Minibinder variants against a sigma24-family RNA polymerase subunit

Target, a specialized sigma subunit (sigma24 family) of DNA-directed RNA polymerase from Actinomycetes: MARLPSLLRFAVVLTGDRDLAQDIVQEVLARVQARWRRISETEDLEAHVRRMVLNEYLSWRRFWAVRRLRDVQGSVPDGLWERLAGLGRKQRAVLVLRYYEQLDDGQIADWLGSSRPAVRGLASKSLKTLRLEPELVERIPAEEKS

Starting binder, 80 residues: SREEIFESLRGYLRELREARDRIRDSENGPYAIIFYRIFRDLLESLISSSSSSSSGYSEEALEHLRSLAESFLEEMRELA

Predicted structure:
Amino acid sequence: MARLPSLLRFAVVLTGDRDLAQDIVQEVLARVQARWRRISETEDLEAHVRRMVLNEYLSWRRFWAVRRLRDVQGSVPDGLWERLAGLGRKQRAVLVLRYYEQLDDGQIADWLGSSRPAVRGLASKSLKTLRLEPELVERIPAEEKS
Amino acid sequence: SREEIFESLRGYLRELREARDRIRDSENGPYAIIFYRIFRDLLESLISSSSSSSSGYSEEALEHLRSLAESFLEEMRELA
């Protein structure tokens, strides 16, 4: 049962670039076809294929200095989209997994090969980079006698 | 004032919730839904933690968040 439009949408959200998302999905689908017997036995096939897309995305960053130029040109033209597109690959991945896929920290840690504390730290750092986590400004103790 | 800022944030949260289905179903829906959920969680946390006093946030930080939420809502209104 093909869920290609949903898979492509996940890849577009993850990459911020429709052309790159198509390349990643094509590569993943080729692997699924080549290894269909093994992969079709997976309990949650859709999740397995989405994890393959995630892993391919994370791998692509290693080969593409030019990717930075494509991101700037291929970004959705508004301030919030540009900020998301400017995140590091794992930073964007954690936000997409949490807020688009709505996975919990344990599931995200499993998909990223990380730990729950590392996922929480990465998410917090990502939100701070987007300036969407309020910073603590005041730590004055309330020990003053009135 | 902090109270005026929180009153604005409550209005923004209400507007965000009312726009959720339009945001989800828009052409830019995937990115819009991510930011919707980020802002929803942020606003809910701020509002529920203190309606009269914010325990760790300066008025400047709250003004910044108000500005970001307002900017996001303006973009979401274009999704009609």

The site is a largely hydrophobic target surface that includes Val13, Leu80, Trp81, Leu84, Val96, Tyr99 and Tyr100 on helices, and Leu132 and Pro134 on a loop. The binder meets it mainly through helix 2, with help from helix 3. All structures and binding effects here are computed, and no binder has been made or assayed. Each variant is built on and compared with the working design, the best so far.

1. A quick pass on F35M+I38M+L46F predicts weaker binding. Binder Phe35 lies among target Leu80, Trp81, Leu84, Leu130 and Leu132, whereas Met35 only grazes target Arg83. Binder Met38 stays against target Tyr99 and binder Phe46 reaches target Pro134, apparently without making up for the lost ring.

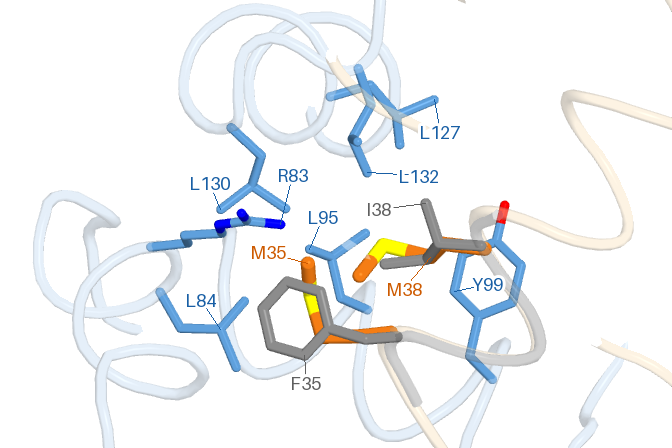
I38M+F35M near target Arg83, Leu84, Tyr99 and Leu132, with old side chains gray, new ones orange and target residues blue. Here and below, any dashes link polar atoms that lie close in one sampled model; the text follows the consensus of the predictions, so the two can differ.

2. Modelled binding after Y31V+A32Y+I34E+F35A is sharply reduced, and the binder cannot be placed reliably. Likely causes include shrinking binder Phe35 and putting a charge where binder Ile34 meets target Val96, Tyr99 and Tyr100.

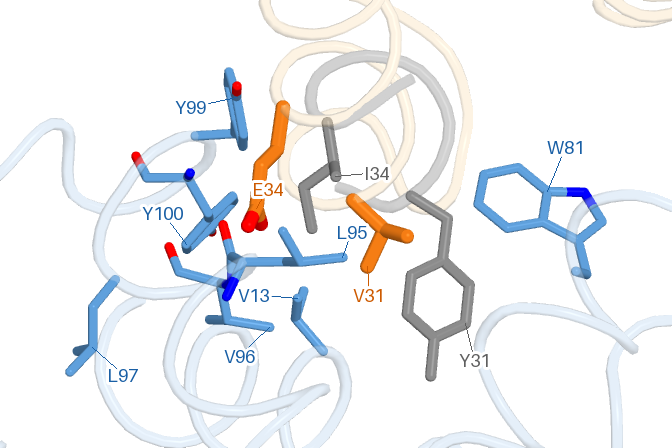
Y31V+I34E laid onto the earlier design's pose, near target Val13, Trp81, Val96 and Tyr99.

3. Variant Y31E+H64I roughly matches the working design in predicted affinity and is not kept. Binder residue 31 trades hydrogen bonds to the backbone of target Val12, Val13 and Gly16 for a salt bridge with target Arg92. The pose shifts and binder Ile64 meets target Val137, so gains may offset losses.

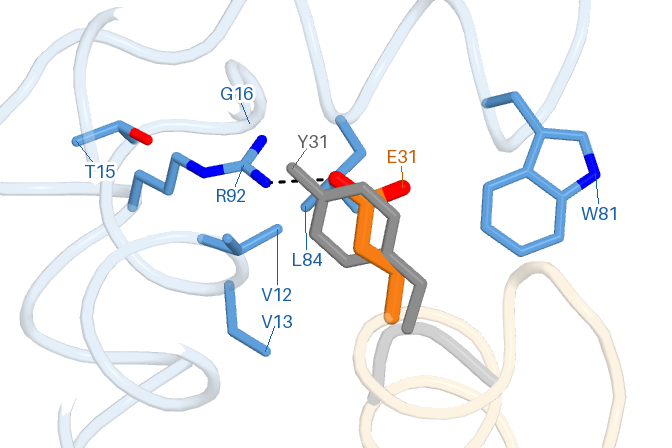
Y31E with target Val12, Val13, Gly16, Trp81 and Arg92.

4. R37Y+L42V+L68D seems to hurt predicted binding. In an altered pose, binder Tyr37 still touches target Tyr99 but lacks arginine's hydrogen bonds to the backbone of target Tyr99 and Tyr100. The shorter binder Val42 loses target Pro134, and binder Asp68 finds no steady partner.

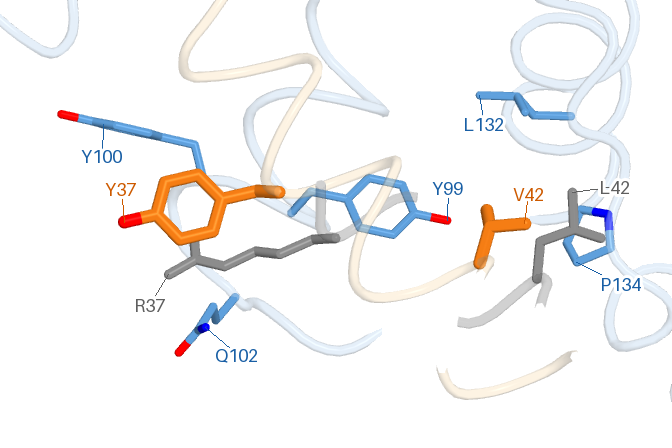
R37Y+L42V with target Tyr99, Tyr100, Gln102 and Pro134.

5. Binding after S45R+E75R is predicted to improve, and this becomes the working design. Binder Arg75 forms a salt bridge with target Asp78 and a hydrogen bond to the backbone of target Gly74, while binder Arg45 brushes target Glu133. Positive charge plausibly suits these acidic neighbours, though the pose also shifts.

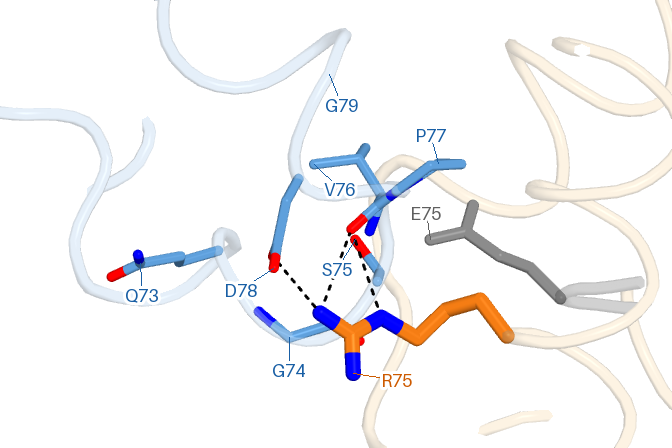
E75R with target Gly74, Ser75 and Asp78.

6. Variant G29H+F35H+I38T has far lower predicted affinity and no dependable placement. Binder Phe35 and Ile38 cover a leucine-rich target patch that includes Leu84, Leu127 and Leu132, which probably suits the more polar histidine and threonine poorly.

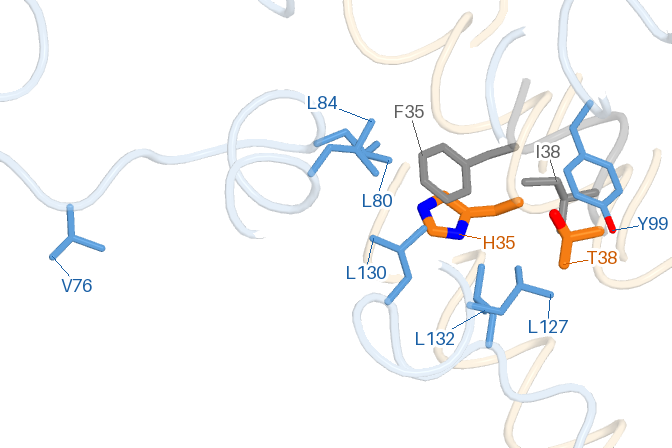
F35H+I38T with target Leu80, Leu84, Tyr99 and Leu132.

7. F35K+L79I seems to hurt modelled binding badly, leaving the pose uncertain. Binder Leu79 only skims the target, so the likelier cause is the charged binder Lys35 among target Val76, Leu80 and Leu84.

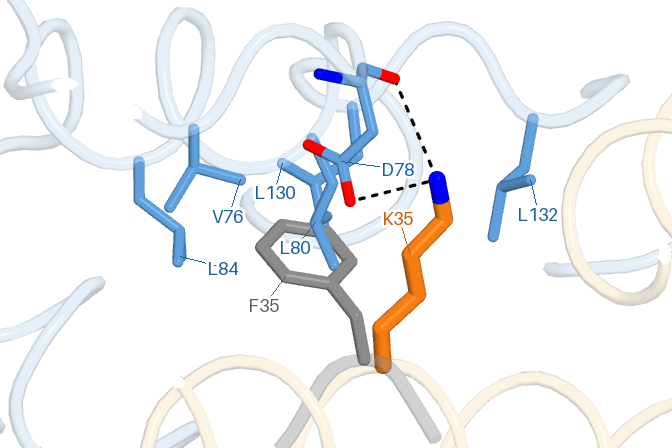
F35K with target Val76, Leu80, Leu84 and Leu130.

8. Expected binding after R37V+I38G+L68M falls steeply, and no clear pose emerges. Valine cannot make binder Arg37's side-chain hydrogen bonds. Glycine removes the side chain facing target Tyr99, Leu127 and Leu132, and may also loosen the binder's helix.

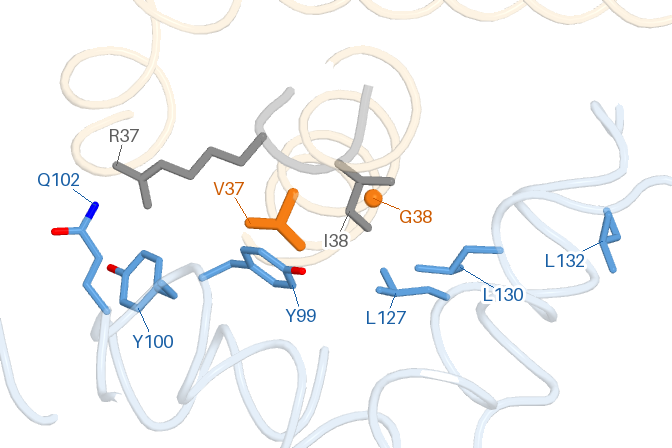
R37V+I38G with target Tyr99, Tyr100, Leu127 and Leu132.

9. Variant R37M+I38V lowers computed affinity. Binder Val38 keeps isoleucine's partners, and binder Met37 rests against target Tyr99 and Tyr100 without bonding to their backbone. Those missing bonds may explain the decline, although the shifted pose also parts binder Tyr31 from target Val13.

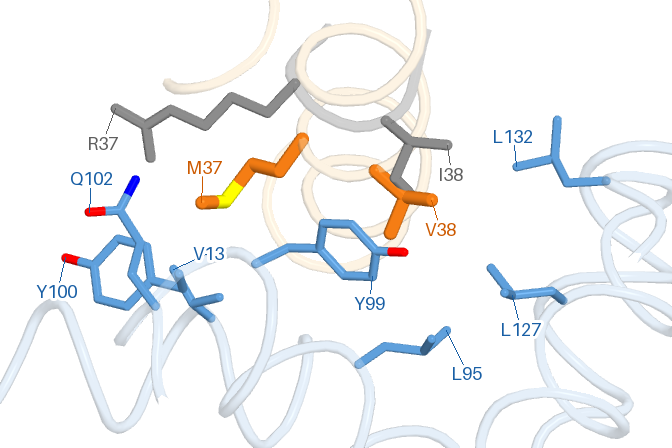
I38V+R37M with target Leu95, Tyr99, Tyr100 and Gln102.

10. A quick pass on I34E+H64F+L79A predicts much weaker binding, with no trustworthy placement. As in variant 2, glutamate replaces the binder isoleucine facing target Val96, Tyr99 and Tyr100. Burying a carboxylate there is probably costly, though neither variant isolates it.

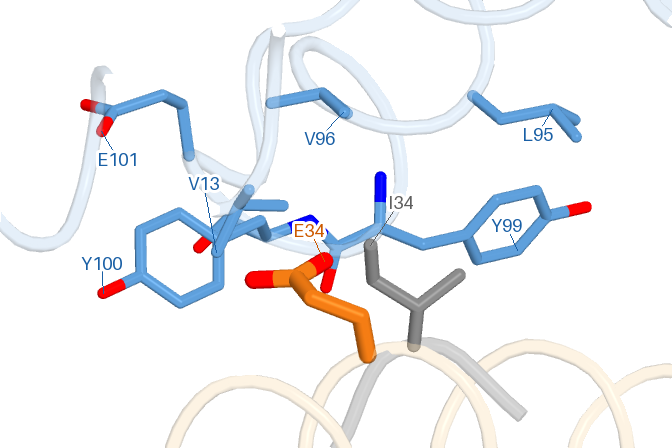
I34E laid onto the earlier design's pose, near target Val96, Tyr99 and Tyr100.

11. Modelled binding after A32Y+I34F+L65Y improves, and all three substitutions are carried forward. Binder Phe34 keeps isoleucine's partners and adds target Val13, Leu84 and Leu95, suggesting that the ring fills the pocket more fully. As the pose shifts, binder Tyr32 meets target Trp81 and binder Tyr65 lies against target Leu132 and Pro134, so the credit may be shared.

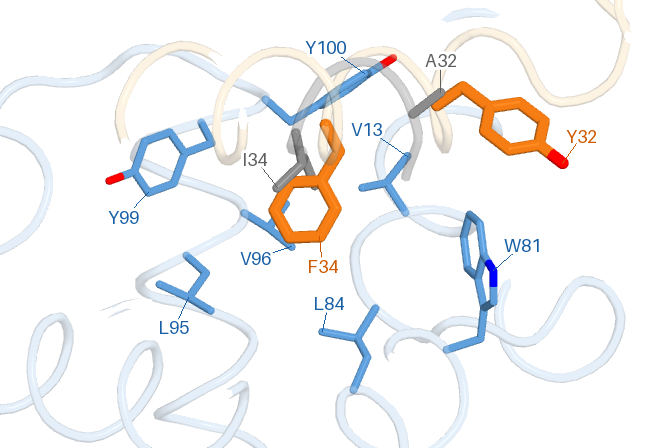
I34F+A32Y with target Val13, Trp81, Leu95 and Tyr99.

12. Variant Y31H+F34G+F39W greatly decreases predicted affinity and leaves the pose unresolved. Losing binder Phe34 would empty the pocket around target Val96. Tryptophan may also crowd the spot where binder Phe39 meets target Leu80 and Leu132.

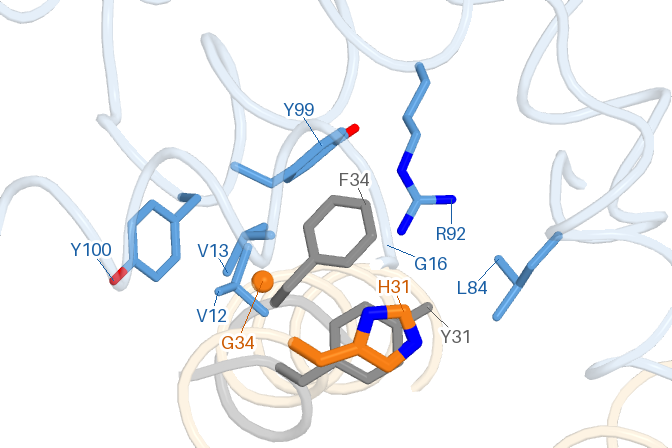
Y31H+F34G with target Val13, Gly16, Leu84 and Tyr99.

13. S50D+H64W+Y65W seems to damage computed binding severely. Binder His64 hydrogen-bonds to the backbone of target Arg131, binder Tyr65 lies along the same loop, and binder Ser50 has no steady contact. The tryptophans may be too bulky for that loop, but there is no reliable pose to show it.

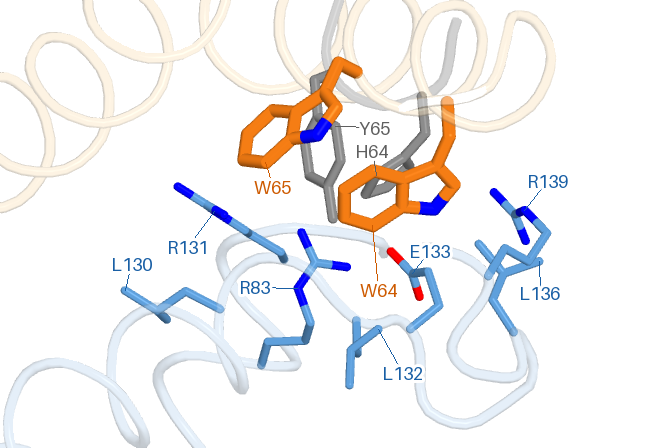
Y65W+H64W with target Arg131, Leu132 and Glu133.

14. Predicted binding after R2F+F34T+Y65F is greatly reduced, with the binder's placement in doubt. Binder Arg2 has no steady target contact and Y65F removes only a hydroxyl. Suspicion therefore falls on the small, polar binder Thr34 in a hydrophobic pocket.

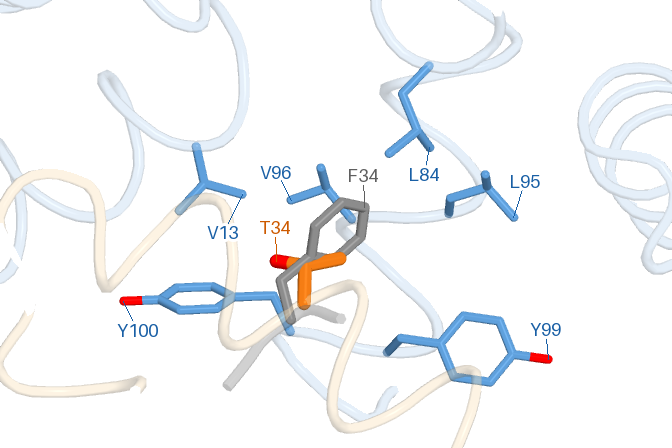
F34T with target Val13, Leu95, Val96 and Tyr100.

15. Variant Y31L+F35L+D41N+F72Y increases predicted affinity and becomes the working design. Binder Phe72 has no steady contact, but in the shifted pose Tyr72 nestles among target Gly79, Leu80, Leu130 and Leu132 and hydrogen-bonds to the backbone of target Leu130. Binder Leu35 still covers target Trp81 and Leu84. The gains appear to outweigh lighter contact at binder position 31 and the loss of binder Asp41's hydrogen bond to target Tyr99.

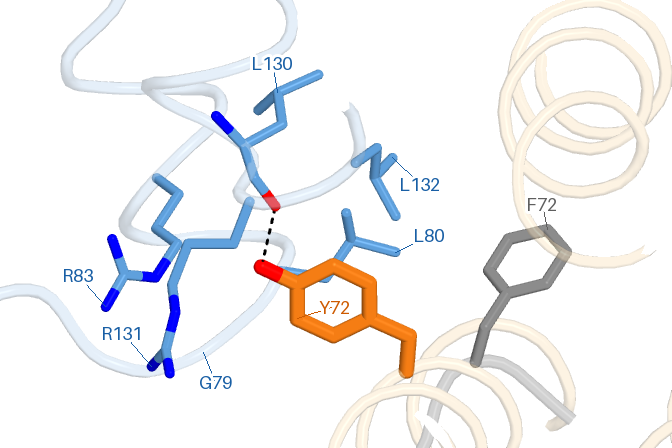
F72Y, with the old binder laid onto the new pose, near target Gly79, Leu80, Leu130 and Leu132.

16. A quick pass on P30Y+F39K+L46F+S54Q predicts a large loss of binding. The pose changes: binder Lys39 leaves target Leu132 for a salt bridge with target Asp78, and binder Tyr30 adds target Val12 and Val13. Binder Phe46 and Gln54 make no lasting contact. These contacts do not readily explain so large a drop.

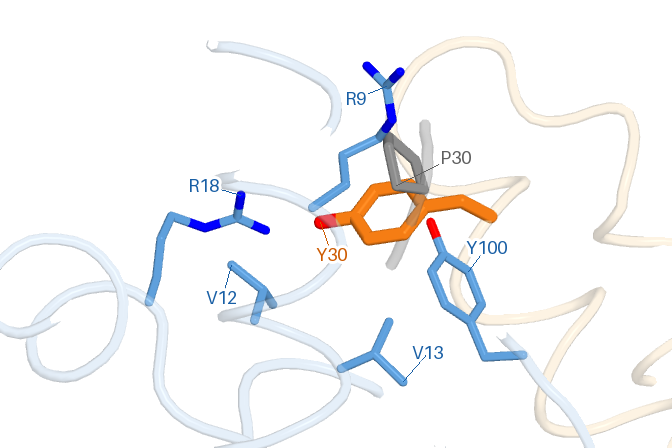
P30Y with target Arg9, Val12, Val13 and Tyr100.

17. Computed binding after F34L+I38V+E78Q is much reduced. Binder Leu34 keeps target Val13 and Val96 but loses target Leu95, Tyr99 and Tyr100. Binder Val38 also loses target Leu95, and binder Gln78 lacks glutamate's hydrogen bond to target Trp81. The pocket seems to need bulk as well as hydrophobicity.

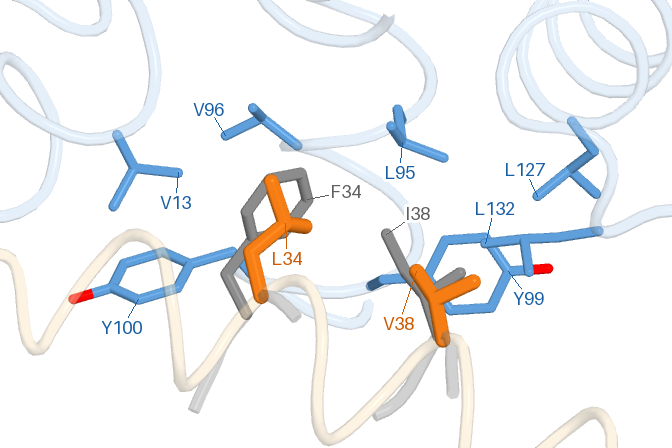
F34L+I38V with target Val13, Leu95, Val96 and Tyr99.

The best design is variant 15, which carries Y31L+A32Y+I34F+F35L+D41N+S45R+L65Y+F72Y+E75R. It is predicted to bind far better than the start, with a confidently modelled interface.

Final sequence: SREEIFESLRGYLRELREARDRIRDSENGPLYIFLYRIFRNLLERLISSSSSSSSGYSEEALEHYRSLAESYLERMRELA

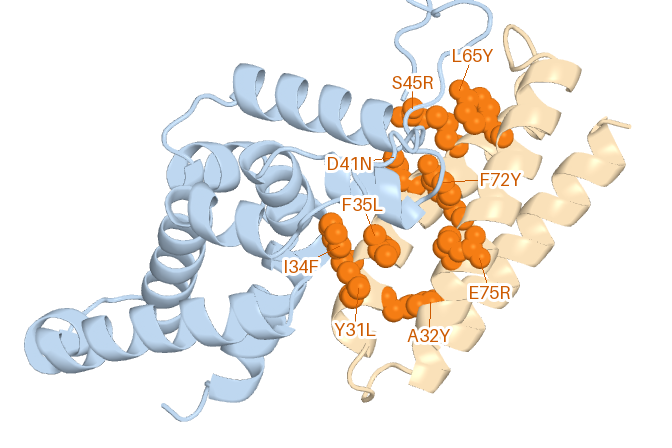
The final complex, with the target pale blue, the binder pale orange and side chains that differ from the start as orange spheres.

The predictions favor a hydrophobic face on binder helix 2. Phenylalanine suits binder position 34, against target Val13, Leu95, Val96, Tyr99 and Tyr100. Leucine or phenylalanine suits binder position 35, over target Trp81 and Leu84. Binder Ile38, Phe39 and Leu42 extend this face toward target Leu132 and Pro134, and binder Arg37 ties its edge to the backbone of target Tyr99 and Tyr100.

Around that core, the favored design sets binder Tyr72 against target Leu80 and Leu130, binder Tyr65 on target Pro134 and binder His64 by target Arg131. Binder Arg45 forms a salt bridge with target Glu133, while binder Arg75 ends up against target Leu80 and Trp81. Substitutions arrive in groups, so individual preferences are inferred.

The predictions disfavor charged, polar or very small residues at binder positions 34, 35 and 38, replacement of binder Arg37, and paired tryptophans at binder positions 64 and 65.